# Designing a helical minibinder against an Aeromonas DUF2787 protein

A surface that mixes charged and oily side chains sets a binder two tasks: it must cover the nonpolar groups, and it must leave the charged ones with either water or a suitable partner. The site on this DUF2787 family protein from Aeromonas posed that problem, with acidic and basic residues lying among leucines and aromatic rings. Every structure and outcome described here came from computation, and no binding was measured.

Target sequence: MTIPFIQEGLPLPVGAPLMALLSQALHQQDINLAEHQHIVFNFLNLNYHPLKGGYHPVEIQIARQEAGWQIETIRDLCYAGYHKMCGLEPELAFDFANLRFEHIYLGELEREEASDLYRLWERNFCAYHAIGAYQLTLQLDASYVSTH

Starting binder, 89 residues: RRALLRKVAKLLENLAENPGNYEEEELTRMLSFLATLLERFLDDEEGEEIVELFEEIRDDFGDVAERLEEVVAQLRKILDDEDDEDEDR

In the starting model, the binder's first helix placed Ala3 against target Glu113, Lys7 against Leu106, Leu109 and Glu113, and Leu11 against Tyr105. From the second helix, Met30 and Phe33 also met target Tyr105, while Arg40 and Phe41 reached a target helix bearing Asp116, Leu120 and Arg123. Each trial edited the best design so far, called the reference, and was compared with it.

## Along the target's charged helix

Trial 1 changed binder Phe41 to Gln, and the modelled interaction stayed about the same. The phenyl ring had rested against target Asp116, whereas glutamine only grazed Asp116 and Leu120. A nonpolar ring offers a carboxylate little, which may explain why its removal cost nothing evident. The reference kept Phe41.

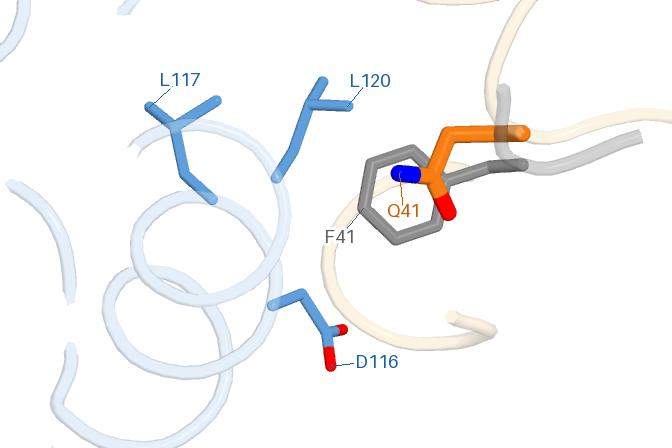
Phe41 to Gln is shown near target Asp116, Leu117 and Leu120, with the old side chain in gray, the new one in orange and the target's residues in blue. These views use one predicted model apiece and draw its polar contacts as dashes; only those that persist from model to model count as bonds in the text.

In trial 2, binder Ala3 to Pro made the modelled interaction stronger. Alanine had touched only target Glu113, but the proline ring lay against Glu112, Glu113 and Asp116. Elsewhere, binder Arg40 no longer sat close to the like charge of target Arg123. Proline is well tolerated in the first turn of a helix, so it plausibly broadened the contact while steadying the helix's start. This design became the reference.

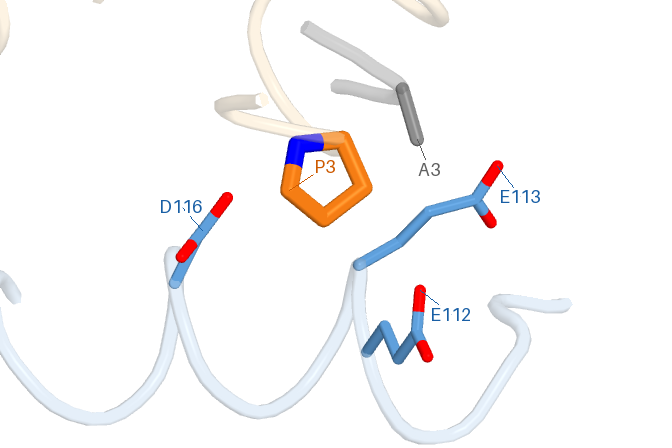
Ala3 to Pro is shown with target Glu112, Glu113 and Asp116.

Trial 3 replaced binder Leu4 with Tyr, and the modelled interaction weakened. Leucine, in the first helix, had packed against target Asp116 and Leu117 and hydrogen bonded to Asp116 through its backbone. Tyrosine also packed there, and it hydrogen bonded to Asp116 and to the backbone of Glu113 and Leu117. However, binder Lys7 lost its contact with target Leu109. The larger ring may have disturbed the seating of the helix by more than its hydrogen bonds repaid. Leu4 stayed.

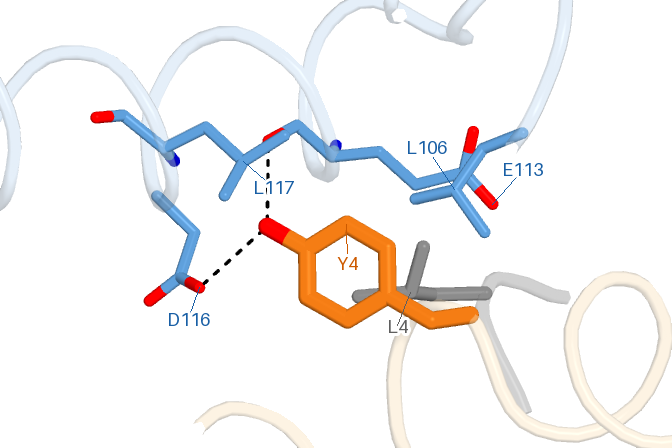
Leu4 to Tyr is shown with target Leu106, Glu113, Asp116 and Leu117, with the old binder laid onto the new pose.

Binder Arg2 to Gln, in trial 4, gave a weaker modelled interaction and was dropped. Arginine, in the loop before the first helix, had only brushed target Asp116, and glutamine made no lasting contact. Binder Arg40 also returned to the vicinity of target Arg123. Charges act over a distance, so a positive residue near this acidic stretch may have helped even with little direct contact.

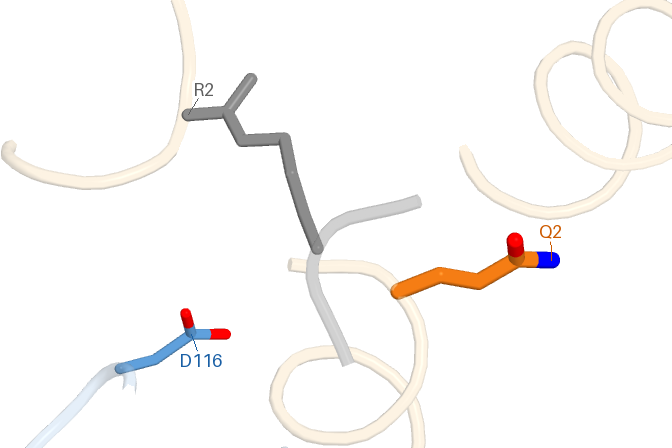
Arg2 to Gln is shown with target Asp116.

## The binder's second helix and its neighbors

Trial 5 combined binder Arg29 to Ile with Met30 to Leu, leaving the modelled interaction essentially unchanged. Isoleucine kept arginine's contact with target Tyr82 and added one with Tyr105, while leucine lay on Tyr105 as methionine had. These aromatic residues apparently accepted several kinds of aliphatic partner. Neither edit was retained.

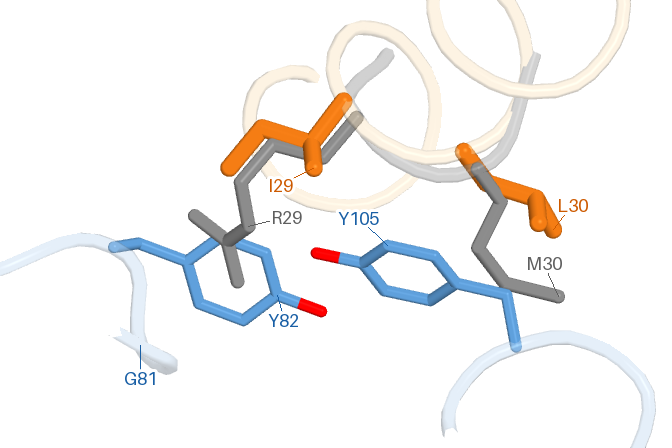
Arg29 to Ile and Met30 to Leu are shown with target Gly81, Tyr82 and Tyr105.

With binder Thr36 to Glu in trial 6, the modelled interaction held level. Neither side chain made a steady contact with the target, so the added charge presumably remained in water. The reference was unchanged.

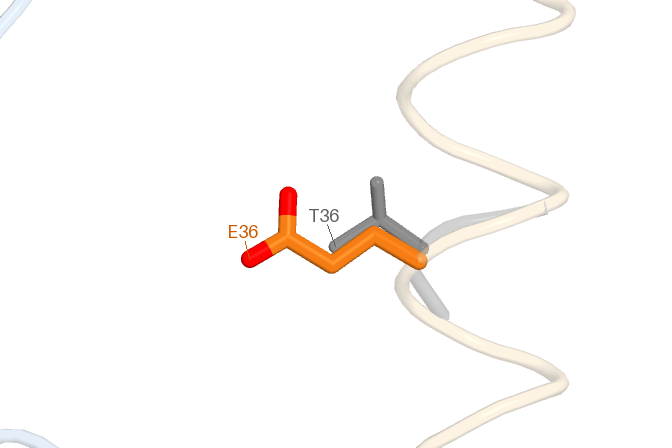
Thr36 to Glu is shown, with no target residue close enough to be drawn.

Trial 7 paired binder Phe33 to Met with Arg40 to His, and the modelled interaction was about as strong as before. Phenylalanine had covered target His103, Tyr105 and Leu106. Methionine gave up Leu106, although binder Val8 and Leu11 now touched it. His40 packed on target Leu120 and hydrogen bonded to Arg123, both of which arginine had merely skimmed. The edits may each have been neutral, or they may have offset one another. Both were set aside.

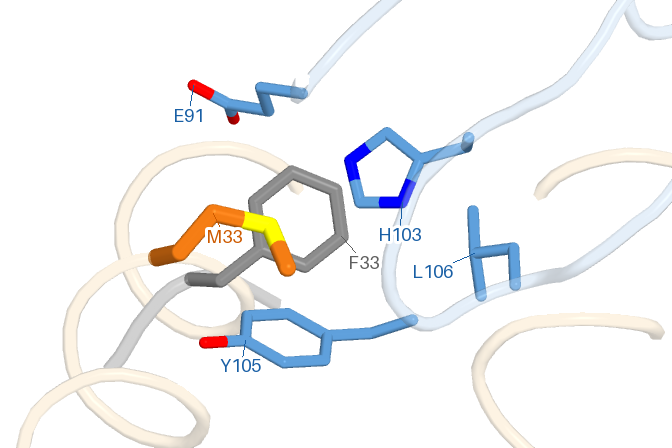
Phe33 to Met is shown with target Glu91, His103, Tyr105 and Leu106.

In trial 8, binder Leu4 to Val and Met30 to Tyr together made the modelled interaction much weaker. The shorter valine still touched target Asp116 but lost leucine's backbone hydrogen bond and its packing on Leu117. Tyr30 remained against target Tyr105. Lost nonpolar contact at position 4 and a bulky ring at position 30 were both plausible causes, and the pair was discarded.

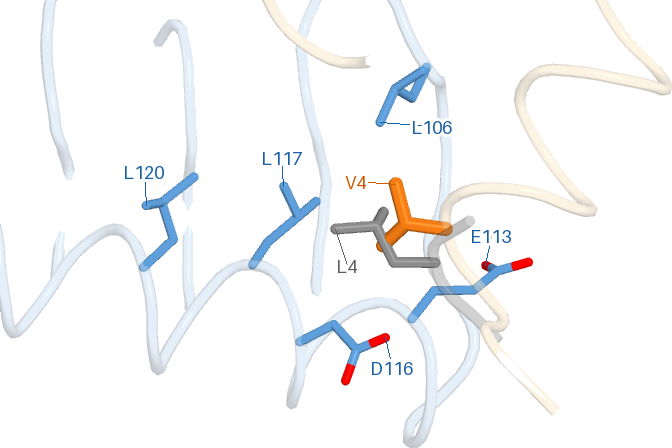
Leu4 to Val is shown with target Leu106, Glu113, Asp116, Leu117 and Leu120.

Trial 9 made three binder edits, Arg29 to Lys, Arg40 to Asp and Glu49 to Gly, and the modelled interaction grew stronger. Arg29 had packed on target Tyr82, whereas lysine only grazed Tyr105. Position 49, in the third helix, had no steady target contact before or after. Asp40 hydrogen bonded to target Asn124, replacing arginine's glancing contacts with Leu120, Arg123, Asn124 and Tyr128. An acid should suit the neighborhood of Arg123 better than another positive charge, but this trial could not isolate that effect. All three edits entered the reference.

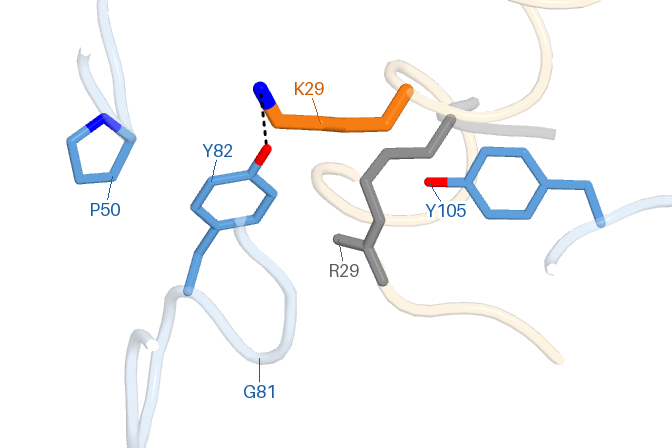
Arg29 to Lys is shown with target Pro50, Gly81, Tyr82 and Tyr105.

Binder Ala9 to Leu and Phe41 to Gln, made together in trial 10, strengthened the modelled interaction. Position 9, in the first helix, had no steady target contact with either side chain. Glutamine gave up the ring's packing on target Asp116 and Leu120 and barely reached Asp116. Around them, binder Leu4 gained contact with target Glu113 while losing its backbone hydrogen bond to Asp116, Leu11 met Tyr105, and Asp40 met Leu120.

Gln41 alone had made no difference in trial 1, so the gain might have come from Leu9, from the pair, or from Gln41 now having Asp40 beside it. Both edits were carried forward, and in this new reference Asp40 formed a salt bridge with target Arg123.

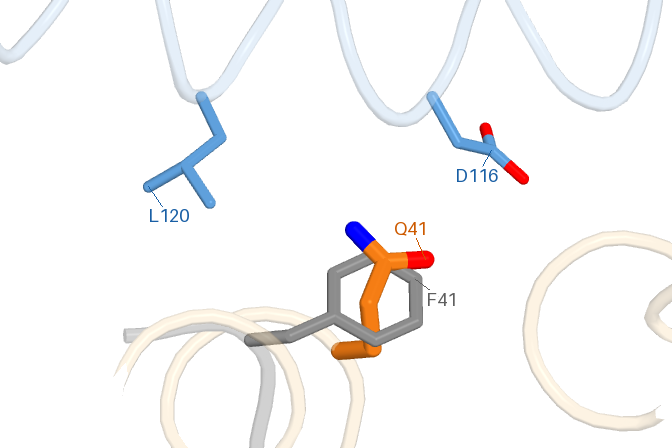
Phe41 to Gln is shown with target Asp116 and Leu120.

Trial 11 changed binder Asp83 to Glu, with no appreciable effect on the modelled interaction. This position in the fourth helix made no steady target contact in either form, and the edit preserved its charge. It was not kept.

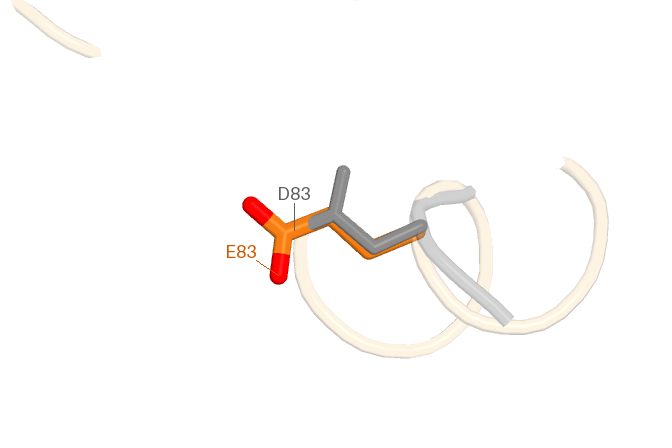
Asp83 to Glu is shown, with no target residue near enough to appear.

## Around target Tyr105 and Leu106

Trial 12 introduced binder Pro3 to Leu, Leu4 to Trp and Phe33 to Tyr, and the modelled interaction became far weaker. Leu3 added packing on target Glu113 and a backbone hydrogen bond to Asp116. Trp4 reached target Leu120 but left Glu113. Tyr33 hydrogen bonded to target Glu91 and His103 but no longer covered Leu106.

Meanwhile, binder Lys7 lost its hydrogen bond to the backbone of target Glu108, and Asp40 lost both Leu120 and the salt bridge with Arg123. The larger side chains seem to have shifted the binder at the expense of existing contacts, though no single edit could be blamed. None was adopted.

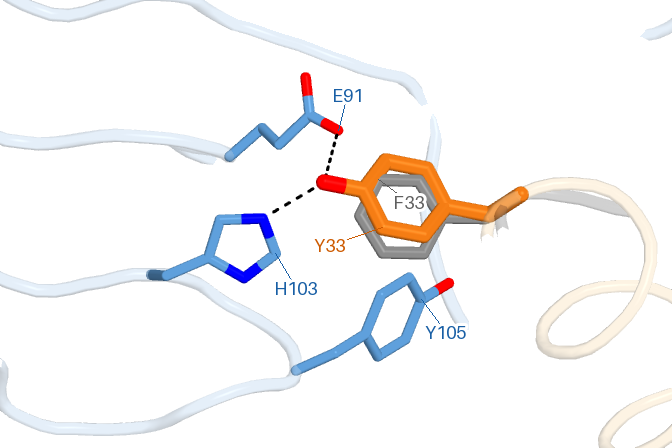
Phe33 to Tyr is shown with target Glu91, His103 and Tyr105, with the old binder laid onto the new pose.

In trial 13, binder Lys7 to Ile, Phe33 to Thr and Thr36 to Trp sharply weakened the modelled interaction. Lysine had laid its carbon chain along target Leu106 and Leu109, hydrogen bonded to the Glu108 backbone and formed a salt bridge with Glu113. Isoleucine could only pack, against Leu106 and Glu113. Thr33 retained just target Tyr105, while Trp36 found Leu120 and Asn124. The losses at positions 7 and 33 offered a likely explanation, although their shares were unknown. The reference stood.

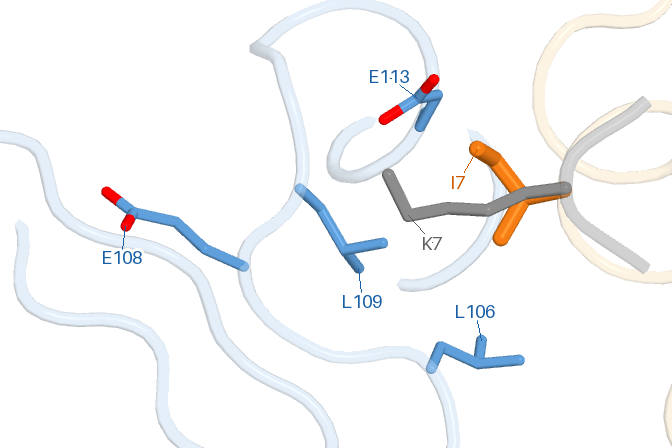
Lys7 to Ile is shown with target Leu106, Glu108, Leu109 and Glu113.

Trial 14 coupled binder Met30 to Gln with Leu37 to Tyr, giving a weaker modelled interaction. Glutamine stayed against target Tyr105. Tyr37, in the second helix, packed on target Leu117 and Leu120, which leucine had scarcely reached. At the same time, binder Leu4 traded target Asp116 for Leu106, and Lys7 lost Leu109, suggesting that the first helix had been nudged. Neither edit was kept.

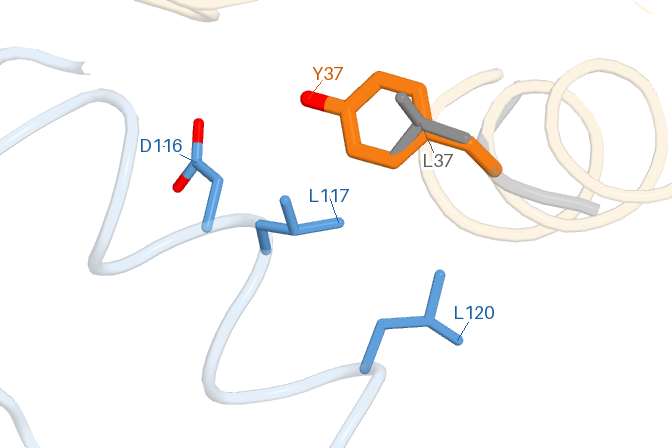
Leu37 to Tyr is shown with target Asp116, Leu117 and Leu120.

Binder Met30 to Gln was made alone in trial 15, and the modelled interaction barely changed. Glutamine, similar to methionine in length and flexibility, again lay on target Tyr105, and binder Lys29 gained a hydrogen bond to the backbone of target Tyr79. This pointed to Tyr37 as the likely source of the loss in trial 14, perhaps through crowding. Met30 remained in the reference.

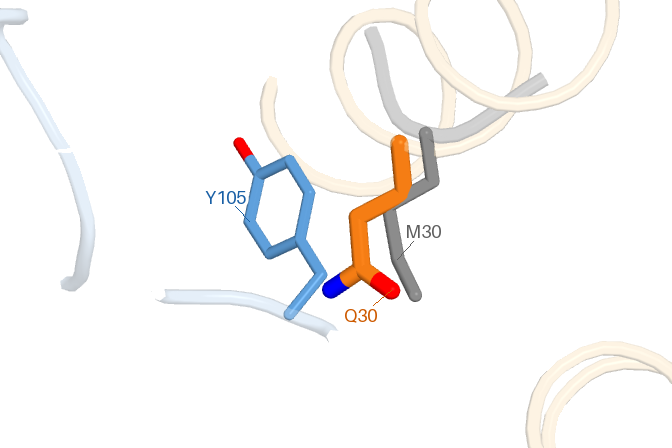
Met30 to Gln is shown with target Tyr105.

Trial 16 joined binder Met30 to Tyr with Gln41 to His, and the modelled interaction was much weaker. Tyr30 packed on target Tyr105 and His41 on Asp116, but binder Leu11 lost Tyr105 and Leu4 lost Glu113. Tyr30 had now appeared in two large losses, whereas leucine and glutamine had been tolerated there. A rigid ring may have been too bulky beside target Tyr105, although it was never tested alone. Both edits were dropped.

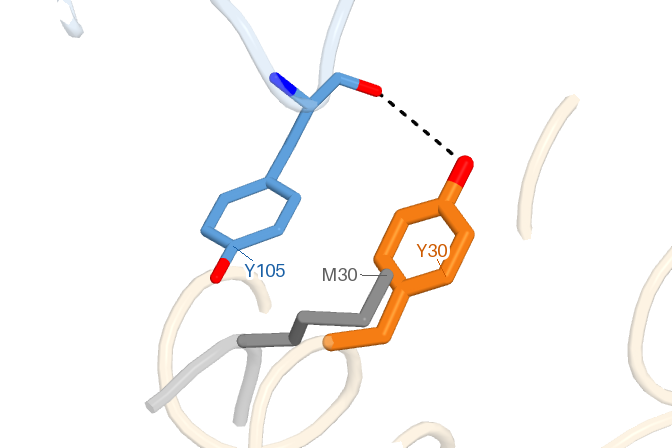
Met30 to Tyr is shown with target Tyr105.

Binder Leu11 to Trp and Phe33 to Asp, in trial 17, greatly weakened the modelled interaction. Trp11 kept target Leu106 but exchanged packing on Tyr105 for a hydrogen bond to its backbone. Asp33 touched Tyr105, lost His103 and Leu106, and brought a negative charge close to target Glu91. Replacing a nonpolar ring with a carboxylate near another acid was probably costly, and the bulk of tryptophan may have contributed. The pair was not retained.

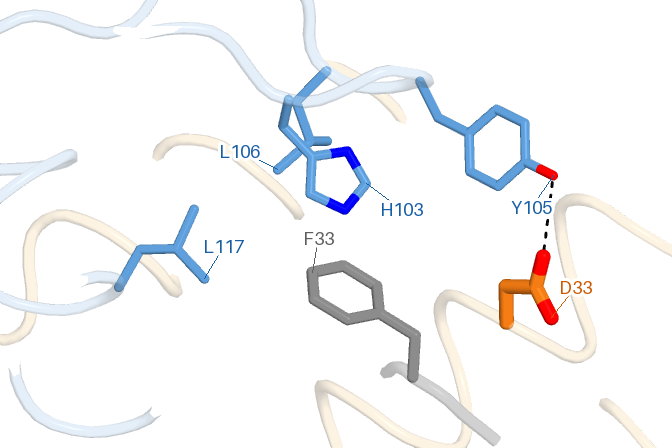
Phe33 to Asp is shown with target His103, Tyr105, Leu106 and Leu117.

Trial 18 reversed an earlier edit with binder Lys29 to Arg, and the modelled interaction stayed level. Arginine replaced a faint contact with target Tyr105 by a hydrogen bond to the backbone of target Pro50. The result suggested that Lys29 had contributed little to the gain in trial 9, but it remained in the reference.

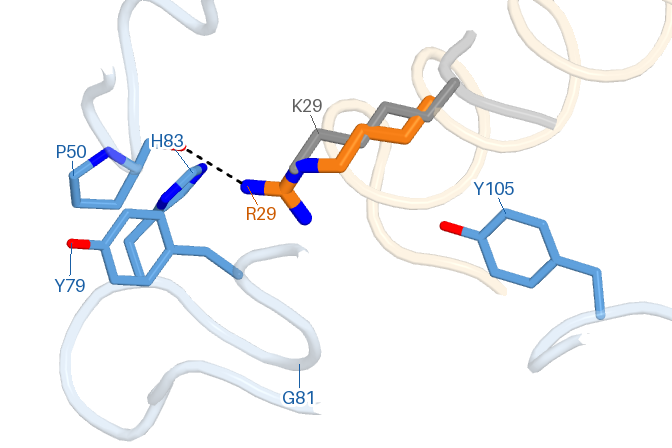
Lys29 to Arg is shown with target Pro50, Tyr79, Gly81, His83 and Tyr105.

In trial 19, binder Leu11 to Ala and Glu25 to Ala left the modelled interaction about the same. Ala11 only brushed target Tyr105 and Leu106, where leucine had packed, and position 25 in the second helix had no steady contact either way. Leu11 therefore seemed less important than its contacts implied. Neither edit was taken up.

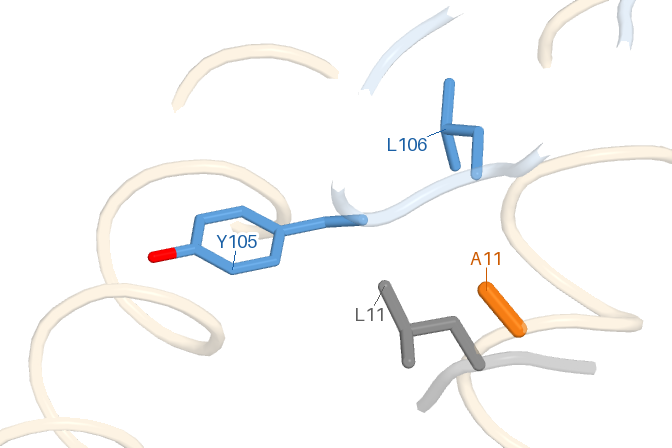
Leu11 to Ala is shown with target Tyr105 and Leu106.

## The assembled interface

The best design was the one from trial 10, carrying Ala3 to Pro, Ala9 to Leu, Arg29 to Lys, Arg40 to Asp, Phe41 to Gln and Glu49 to Gly. Its modelled interaction was far stronger than that of the starting binder, and its interface was predicted with confidence.

Final binder: RRPLLRKVLKLLENLAENPGNYEEEELTKMLSFLATLLEDQLDDEEGEGIVELFEEIRDDFGDVAERLEEVVAQLRKILDDEDDEDEDR

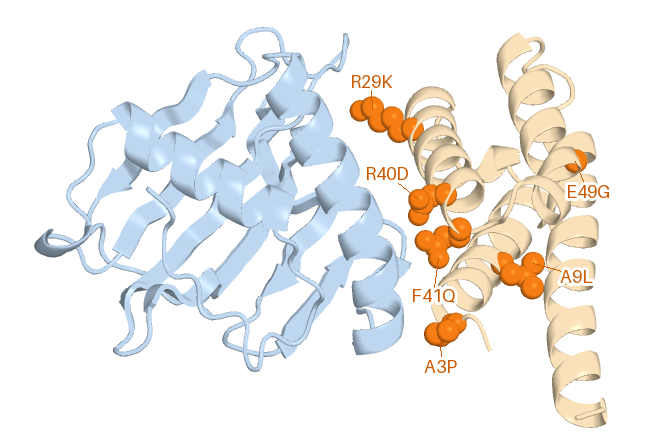
The whole final complex is shown with the target in pale blue, the binder in pale orange and the side chains that differ from the start as orange spheres.

Along the target's acidic stretch, the predictions favored proline at binder position 3 beside Glu112, leucine at position 4 against Glu113, Asp116 and Leu117, and a positive residue at position 2. They also favored keeping Lys7, whose carbon chain and charged tip served target Leu106, Leu109, Glu108 and Glu113 together. Across from target Leu120 and Arg123, the preferred design placed aspartate at binder position 40, followed by glutamine. The support for positions 7, 40 and 41 came from combined edits and was less direct.

Over target His103, Tyr105 and Leu106, the predictions favored a sizeable nonpolar residue at binder position 33, with phenylalanine retained and methionine apparently tolerated. Position 30 suited a medium-sized, nonaromatic side chain, while positions 11 and 29 allowed more variety. The changes to avoid were a large ring at position 4, probably also at 30 and 37, and probably a polar or charged group at 33. Extra hydrogen bonds or bulk brought no predicted benefit when they came at the cost of contacts elsewhere in the interface.